Fitting a nanobody to an aromatic patch on a DUF2255 protein

How do you cover a patch of large aromatic rings while also satisfying the polar backbone right beside it? That is the problem at this site on a DUF2255 family protein from Weeksellaceae, where phenylalanines on a helix meet loops that mix tryptophans with small polar residues. The structures here are models, and every effect on binding is a computational judgment of the predicted interface, with nothing measured.

The target sequence: MTKQEFKESIDSEILTGIKAGTDDHRFLDIWMVIVDDRIFARSWGIAERSWYNTFLNNENGKIKSGDKVFNIKAKIPEDLYELEEPINNAYMKTYDFGTNAFFAKGLAGKKHVEKTMEFILEDEVV

The starting nanobody: QVQLQESGGGLVQAGGSLRLSCAASGSTVSDLTFGWYRQAPGKEREFVAGIAPDGLTGYADSVKGRFTISRDNDTVYLQMNSLKPEDTAVYYCAAVDLSIFDRTPEWAYWGQGTQVTVSS

This is the structural model for those sequences.
Amino acid sequence: MTKQEFKESIDSEILTGIKAGTDDHRFLDIWMVIVDDRIFARSWGIAERSWYNTFLNNENGKIKSGDKVFNIKAKIPEDLYELEEPINNAYMKTYDFGTNAFFAKGLAGKKHVEKTMEFILEDEVV
Amino acid sequence: QVQLQESGGGLVQAGGSLRLSCAASGSTVSDLTFGWYRQAPGKEREFVAGIAPDGLTGYADSVKGRFTISRDNDTVYLQMNSLKPEDTAVYYCAAVDLSIFDRTPEWAYWGQGTQVTVSS
């Protein structure tokens, strides 16, 4: 699967799986959005084993969409504040139904904006 | 750890008003996101309104302009105006602490419910 096809899969899925670092034995279902061909996710909060905090110490991880998995590197985007509104709009567009719409509005809060991670695709896991 | 108790339900004529209350107790109530749900007989439970710790609110389309969610520390309110017979349901308060969640959100705590009956 090409990187472009995988990003299209992420954009069409309600849930995508994240695996942060090397110690996680299962994927965690999170919300991801595509903005300008870039992959982003926001963390709801910080637990001791949060995926956001794990990536701060180990940039390596995996994304699962459908039955496909790619290796990734995580980083804090340098244009984080310029991305605030585009990412807010992407969440609202993607999850604009039922309870998801309310929770998606919550991710627009300033403390969640600062918990934005970007994922750079590497090789597919075969 | 978090307990929720609804009150303020009852019987009301169409066009009338009711105010529901949800008293929350337990640890870290100020960090909770709250929601109101309702369930009519034979129907699935449906989202009505929600309020985040920062005051951000959201509403189902069926209640926009008629219902207002608000909070005062550990109590969440649902002001219901211009009530219709279709609003008849058991209303449930729900809560979640999103600040400690690491995955997609789901409601962690639920109240017992309070009956609202709107007669024509």
């Amino acid at each position: 699967m090409t990187k472009q096809e995988f990003k299209e899969s992420i954009d069409s899925e309600i849930l995508t799986g994240i695996k942060a670092g090397t110690d996680d034995h299962r994927f965690l279902d999170i919300w991801m959005v595509i903005v300008d061909d870039r992959i982003f996710a926001r963390s709801w909060g910080i637990a001791e084993r949060s995926w956001y905090n794990t990536f701060l110490n180990n940039e390596n991880g995996k994304i699962k969409s459908g039955d496909k998995v790619f290796n990734i590197k995580a980083k804090i985007p340098e244009d984080l504040y310029e991305l605030e509104e585009p990412i807010n709009n992407a969440y609202m567009k993607t999850y604009d139904f039922g309870t998801n719409a309310f929770f998606a509005k919550g991710l627009a809060g300033k403390k969640h904006v600062e918990k934005t991670m970007e994922f750079i695709l590497e090789d597919e896991v075969v | 750890q978090v307990q929720l108790q609804e009150s303020g339900g009852g019987l009301v004529q169409a066009g009338g008003s009711l105010r529901l209350s949800c008293a929350a107790s337990g640890s870290t109530v100020s960090d909770l996101t709250f929601g109101w749900y309702r369930q009519a007989p034979g129907k699935e439970r449906e989202f009505v309104a929600g309020i985040a710790p920062d005051g951000l609110t959201g509403y189902a389309d069926s209640v926009k302009g008629r219902f207002t969610i608000s909070r005062d520390n550990d109590t969440v309110y649902l002001q219901m105006n211009s009530l219709k017979p279709e609003d008849t349901a058991v209303y449930y308060c729900a809560a979640v602490d999103l600040s400690i969640f690491d995955r997609t959100p789901e409601w962690a705590y639920w109240g017992q419910g309070t009956q609202v009956t709107v007669s024509s």

Numbering runs sequentially along each chain, without an antibody scheme. At the outset, the binder's framework, CDR1 and CDR2 meet the target helix carrying T99, F102, F103 and K105, while CDR3 spans that helix and the region around the target's W31, W44 and W51. Each step edits the parent sequence, meaning the best binder so far.

Step 1. We begin in CDR3 with L98F and D102N. The binder's L98 rests against the target's W44 and F103, while its D102 lies by the target's S50 and hydrogen-bonds to W51. The pair is predicted to diminish binding, and the parent sequence stays. The variant cannot be placed reliably, so we can only infer that the ring is too bulky, that the aspartate's charge matters, or both.

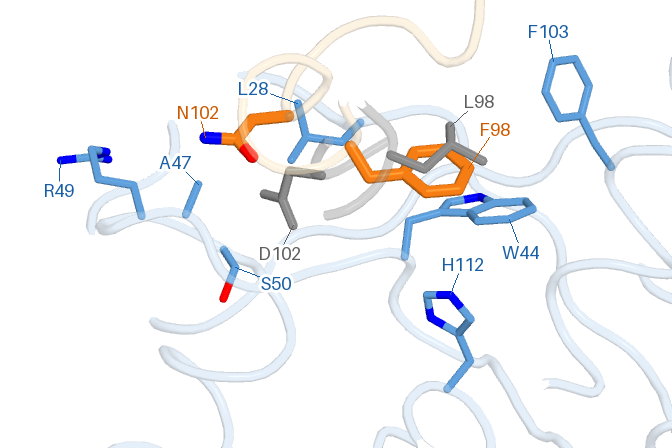
L98F and D102N overlaid on the parent's pose near target W44, S50 and F103, with old side chains gray, new ones orange and target residues blue. Here and below, any dashes link polar atoms that lie close in one sampled model; only those that persist from model to model count as bonds in the text.

Step 2. G50F and L56F put rings into CDR2, where G50 grazes the target's F102 and L56 leans on the target's K105. The modelled interface deteriorates, and we keep neither edit. No dependable pose emerges. A glycine facing a target ring may leave little spare room, though either edit could be responsible.

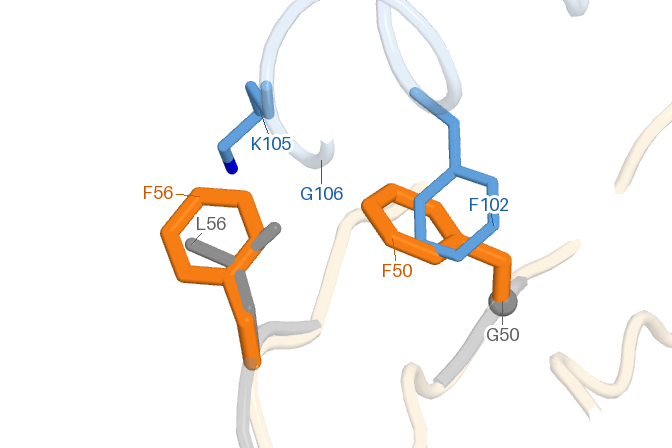
G50F and L56F overlaid on the parent's pose beside target F102, K105 and G106.

Step 3. Next come G50R and D54M, at that same glycine and at a CDR2 aspartate with no lasting hold on the target. Together they are expected to hurt and are dropped. The binding geometry becomes uncertain, plausibly because a long, charged arginine is a poor neighbour for the target's F102.

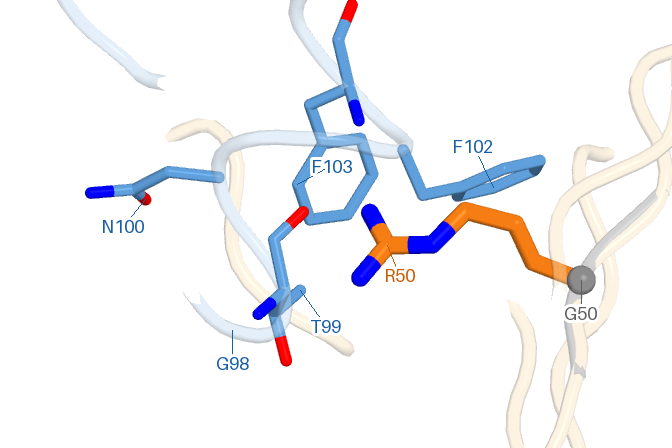
G50R overlaid on the parent's pose near target T99, F102 and F103.

Step 4. G50L comes with D102Y, replacing the glycine near the target's F102 and the aspartate bonded to the target's W51. This is predicted to destabilize the complex, so the parent sequence stands. Without a trustworthy pose, crowding by the leucine and loss of the carboxylate are both possible explanations.

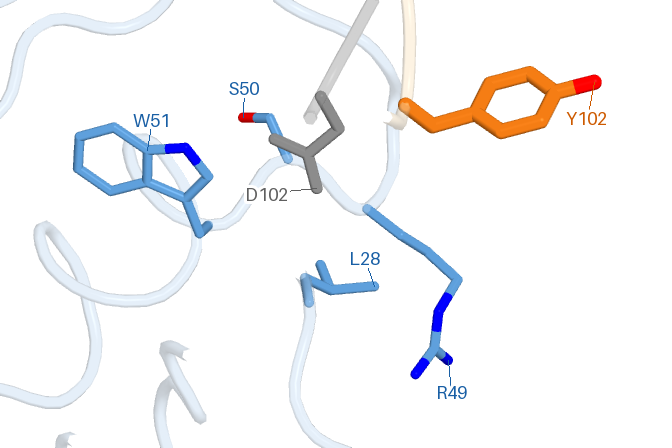
D102Y overlaid on the parent's pose among target L28, R49, S50 and W51.

Step 5. Now take P105L and W107H in CDR3. The proline nestles among the target's W31, W44 and F103, and the tryptophan covers the target's T99 and F103. The edits are predicted to diminish binding and are set aside. The model settles on no clear arrangement. Leucine may loosen a loop that proline restrains, and histidine offers less nonpolar surface than tryptophan.

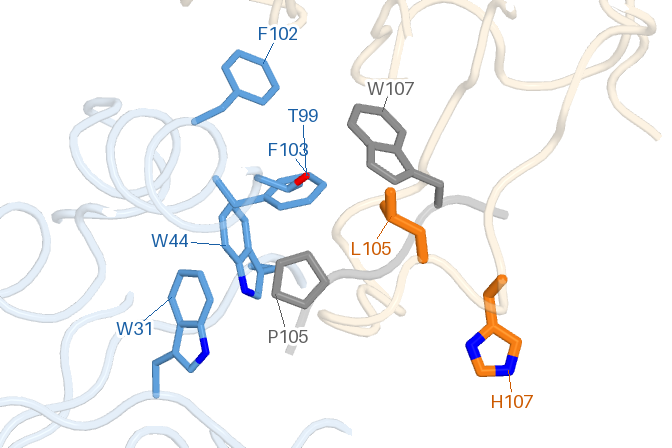
P105L and W107H overlaid on the parent's pose by target W31, W44, T99 and F103.

Step 6. A52F changes a CDR2 alanine that only brushes the target's F102. The modelled interface improves, and this becomes the parent sequence. The new ring reaches the target's W44, F102, F103 and G106. It probably fills a hydrophobic hollow between loop and helix that a methyl group leaves open.

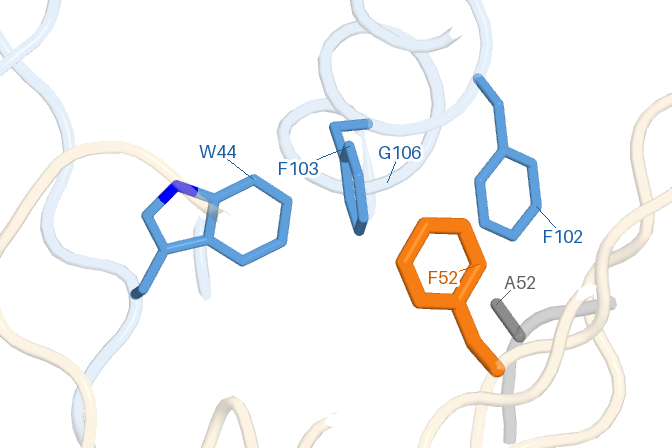
A52F with target W44, F102, F103 and G106.

Step 7. Consider T33K with G58Q. T33, in CDR1, sits against the target's F102, while G58, in CDR2, skims the target's F102 and K105. The pair is predicted to destabilize the complex severely and is discarded. There is no reliable pose to inspect, but both edits put longer polar side chains beside a phenylalanine, where they could be crowded and poorly hydrated.

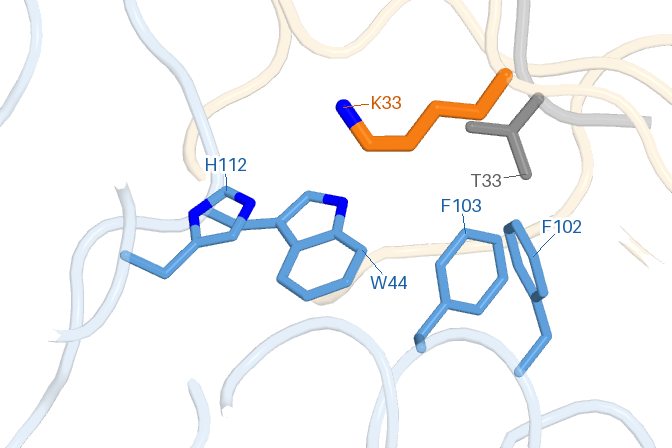
T33K near target W44, F102 and F103.

Step 8. G50N and T57I alter the glycine facing the target's F102 and a CDR2 threonine whose backbone hydrogen-bonds to the target's K105. They are expected to hurt badly, and the parent sequence is retained. The complex is again poorly defined. Isoleucine could in principle keep a backbone bond, so suspicion leans toward the asparagine, although nothing separates the two.

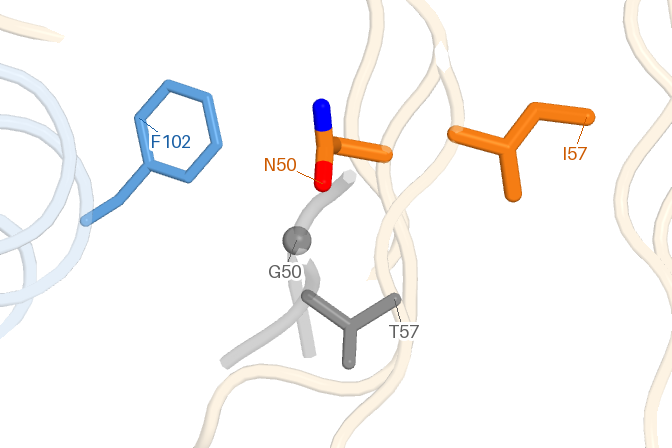
G50N and T57I with target F102.

Step 9. F52G removes the binder ring lying among the target's W44, F102, F103 and G106. The modelled interface deteriorates, so phenylalanine stays. Glycine keeps only a faint touch on the target's F102, and the binder's W107 loses its packing against the target's T99 and F102. The ring apparently both fills space and helps seat other parts of the binder.

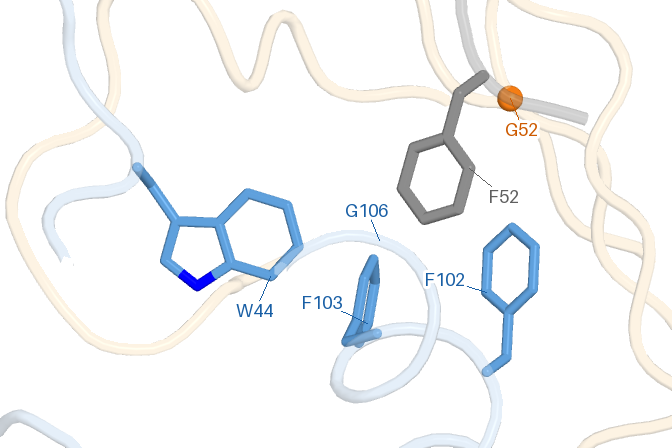
F52G with target W44, F102, F103 and G106.

Step 10. Back in CDR3, we have S99H and T104N. In the current parent, S99 lightly meets the target's G45, I46 and A47. T104 lies against the target's L15, D29, I30 and W31, with a main-chain hydrogen bond to D29. The pair is predicted to boost binding, and both edits carry forward. Histidine adds glancing contacts with the target's W44 and K111, while asparagine keeps L15 and the D29 bond but gives up I30 and W31. These changes do not clearly explain the gain.

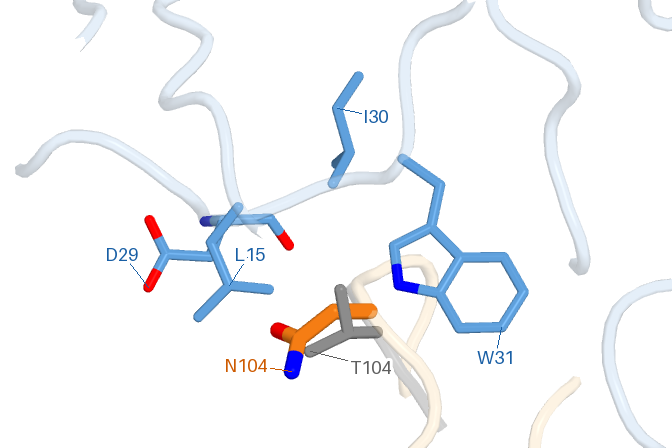
T104N beside target L15, D29, I30 and W31.

Step 11. T28F changes a CDR1 residue with no persistent target contact, and L98I reshapes the leucine on the target's W44 and F103. The combination is expected to hurt and is not kept. The phenylalanine finds no partner, and isoleucine touches the same rings as leucine. The binder's D102 gains a bond to the target's W51 backbone but loses its hold on S43, W44 and G45. That rearrangement may be the cost, though we cannot assign it to one edit.

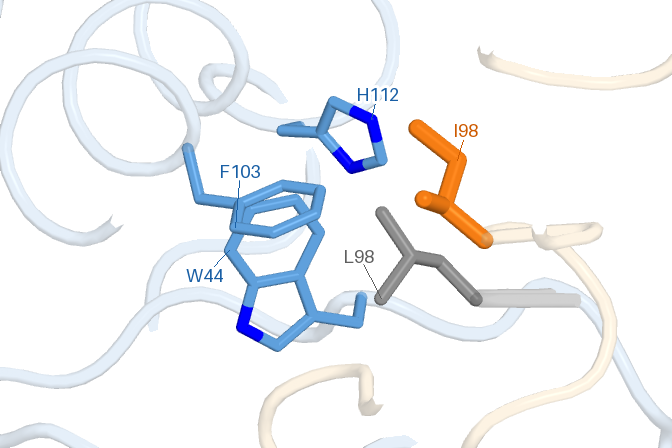
L98I near target W44, F103 and H112.

Step 12. G50K is paired with V96M, changing the glycine by the target's F102 and a CDR3 valine against the target's F103. Predicted binding diminishes sharply, and we keep the parent sequence. No credible pose results. Larger residues at binder position 50 have fared poorly whether aromatic, aliphatic, polar or charged, which suggests a lack of space, although each came with a second edit.

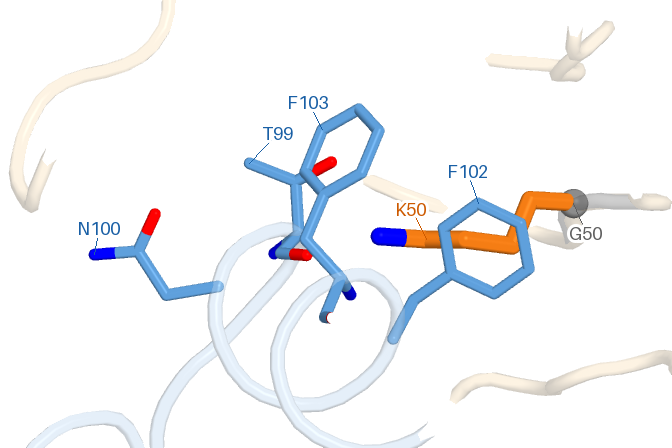
G50K overlaid on the parent's pose near target T99, F102 and F103.

Step 13. D102F stands alone. The binder's aspartate now hydrogen-bonds to the target's S43, W51 and the backbone of W44 and G45, and also touches S50. The edit is predicted to destabilize the complex greatly and is rejected. Phenylalanine rests on the target's L28 and S50 with none of those bonds, and the binder's R103 loses its backbone bond to the target's W44. Nonpolar contact seems a poor substitute for a carboxylate anchoring this loop.

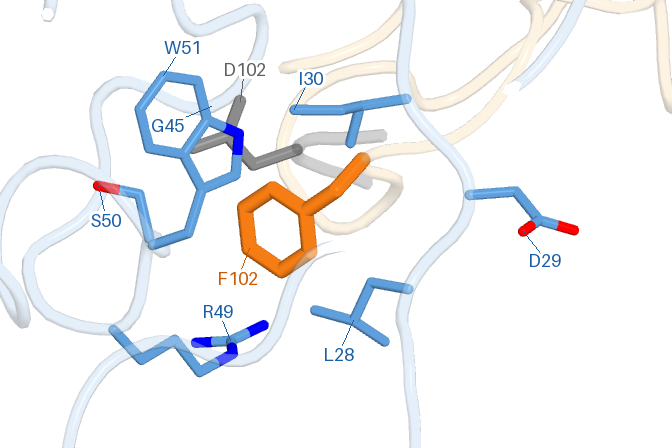
D102F among target L28, G45, S50 and W51.

Step 14. L98I returns with F101R, also in CDR3. The leucine contacts the target's W44 and F103, while the binder's F101 has no consistent partner. The pair is expected to help and enters the parent sequence. Isoleucine keeps only W44, and arginine makes no stable contact. Elsewhere, the binder's T33 reaches the target's F103, and its H99 and D102 gain bonds to the backbone of the target's W44 and W51, respectively. Replacing an unengaged hydrophobic ring may let the loop settle better, but neither edit is tested alone.

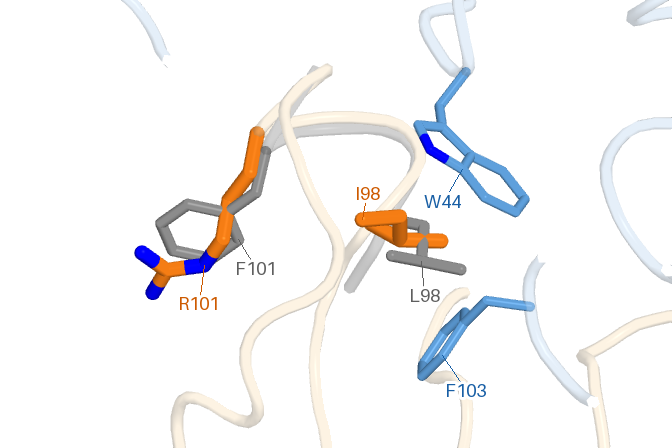
L98I and F101R with target W44 and F103.

Step 15. Here the edits are R103E and N104V. The binder's R103 touches the target's L28 and bonds through its backbone to W44. The binder's N104 contacts the target's L15 and D29, pairing main chains with the latter. The modelled interface deteriorates, and the parent sequence holds. Glutamate forms a salt bridge with the target's R26 but sits near the like-charged D29, while valine keeps the main-chain bond and gains the target's I30 and W31. The binder's F52, H99 and position 103 all lose interactions with the target's W44, which may outweigh the gains.

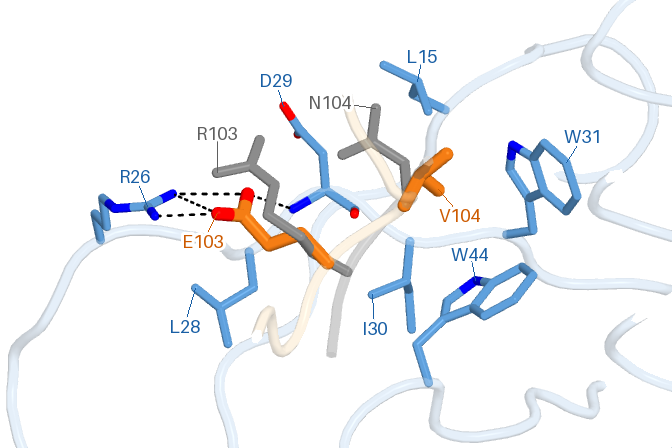
R103E and N104V near target R26, L28, D29, W31 and W44.

Step 16. F52W and W107L exchange two binder rings. F52 occupies the hollow by the target's W44, F102, F103 and G106, while W107 hydrogen-bonds to the target's T99 and covers F102 and F103. The edits are predicted to diminish binding substantially and are dropped. The pose is unresolved. Tryptophan may overfill the hollow, and leucine can supply neither the broad ring nor its hydrogen bond.

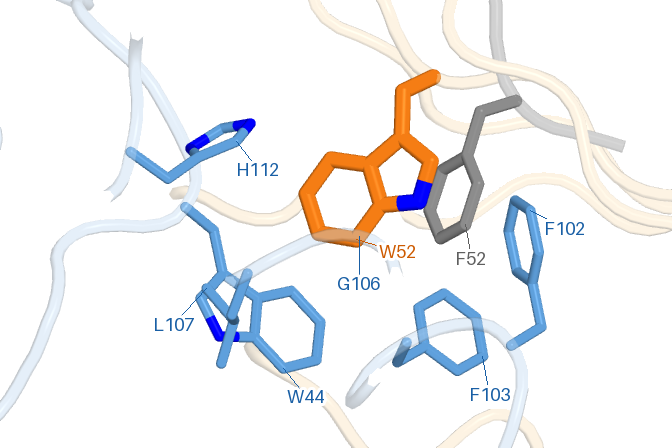
F52W among target W44, F102, F103 and G106.

The best design overall comes from step 14 and carries A52F, L98I, S99H, F101R and T104N. Its interface is confidently modelled, and it is predicted to bind far better than the starting nanobody.

Its sequence: QVQLQESGGGLVQAGGSLRLSCAASGSTVSDLTFGWYRQAPGKEREFVAGIFPDGLTGYADSVKGRFTISRDNDTVYLQMNSLKPEDTAVYYCAAVDIHIRDRNPEWAYWGQGTQVTVSS

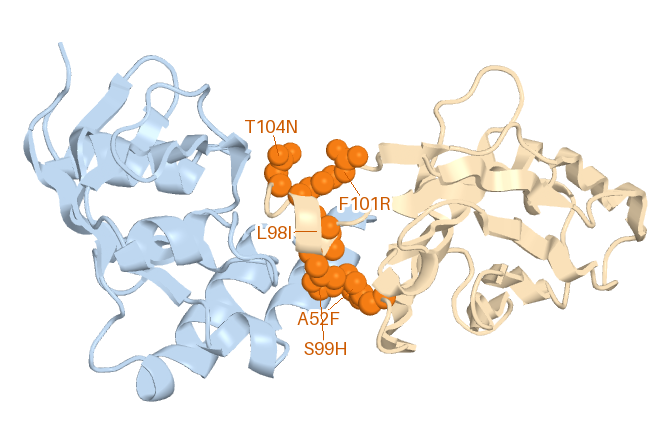
The whole final complex, with the target pale blue, the binder pale orange and side chains that differ from the start as orange spheres.

So what does this target want? Around its W44, F102 and F103, the predictions favor closely fitted, largely nonpolar cover. Phenylalanine at binder position 52 is the clearest case, outperforming alanine and glycine. The binder's T33, F47, V96, I98, P105 and W107 complete that cover. At the edges, its Y37 and W107 hydrogen-bond to the target's T99, and its L56 and T57 hold the target's K105.

Along the target's loop from S43 to W51, the predictions favor hydrogen bonding, above all from aspartate at binder position 102, supported by H99 and the backbone of R103. Binder position 104 pairs main chains with the target's D29, and the best design has asparagine there.

The predictions argue most directly against trading the binder's D102 for a hydrophobic ring or shrinking its F52. With less certainty, because the edits came in pairs, they discourage enlarging G50, shrinking W107, placing long polar side chains against the target's F102, and gaining a salt bridge at the expense of contacts with the target's W44.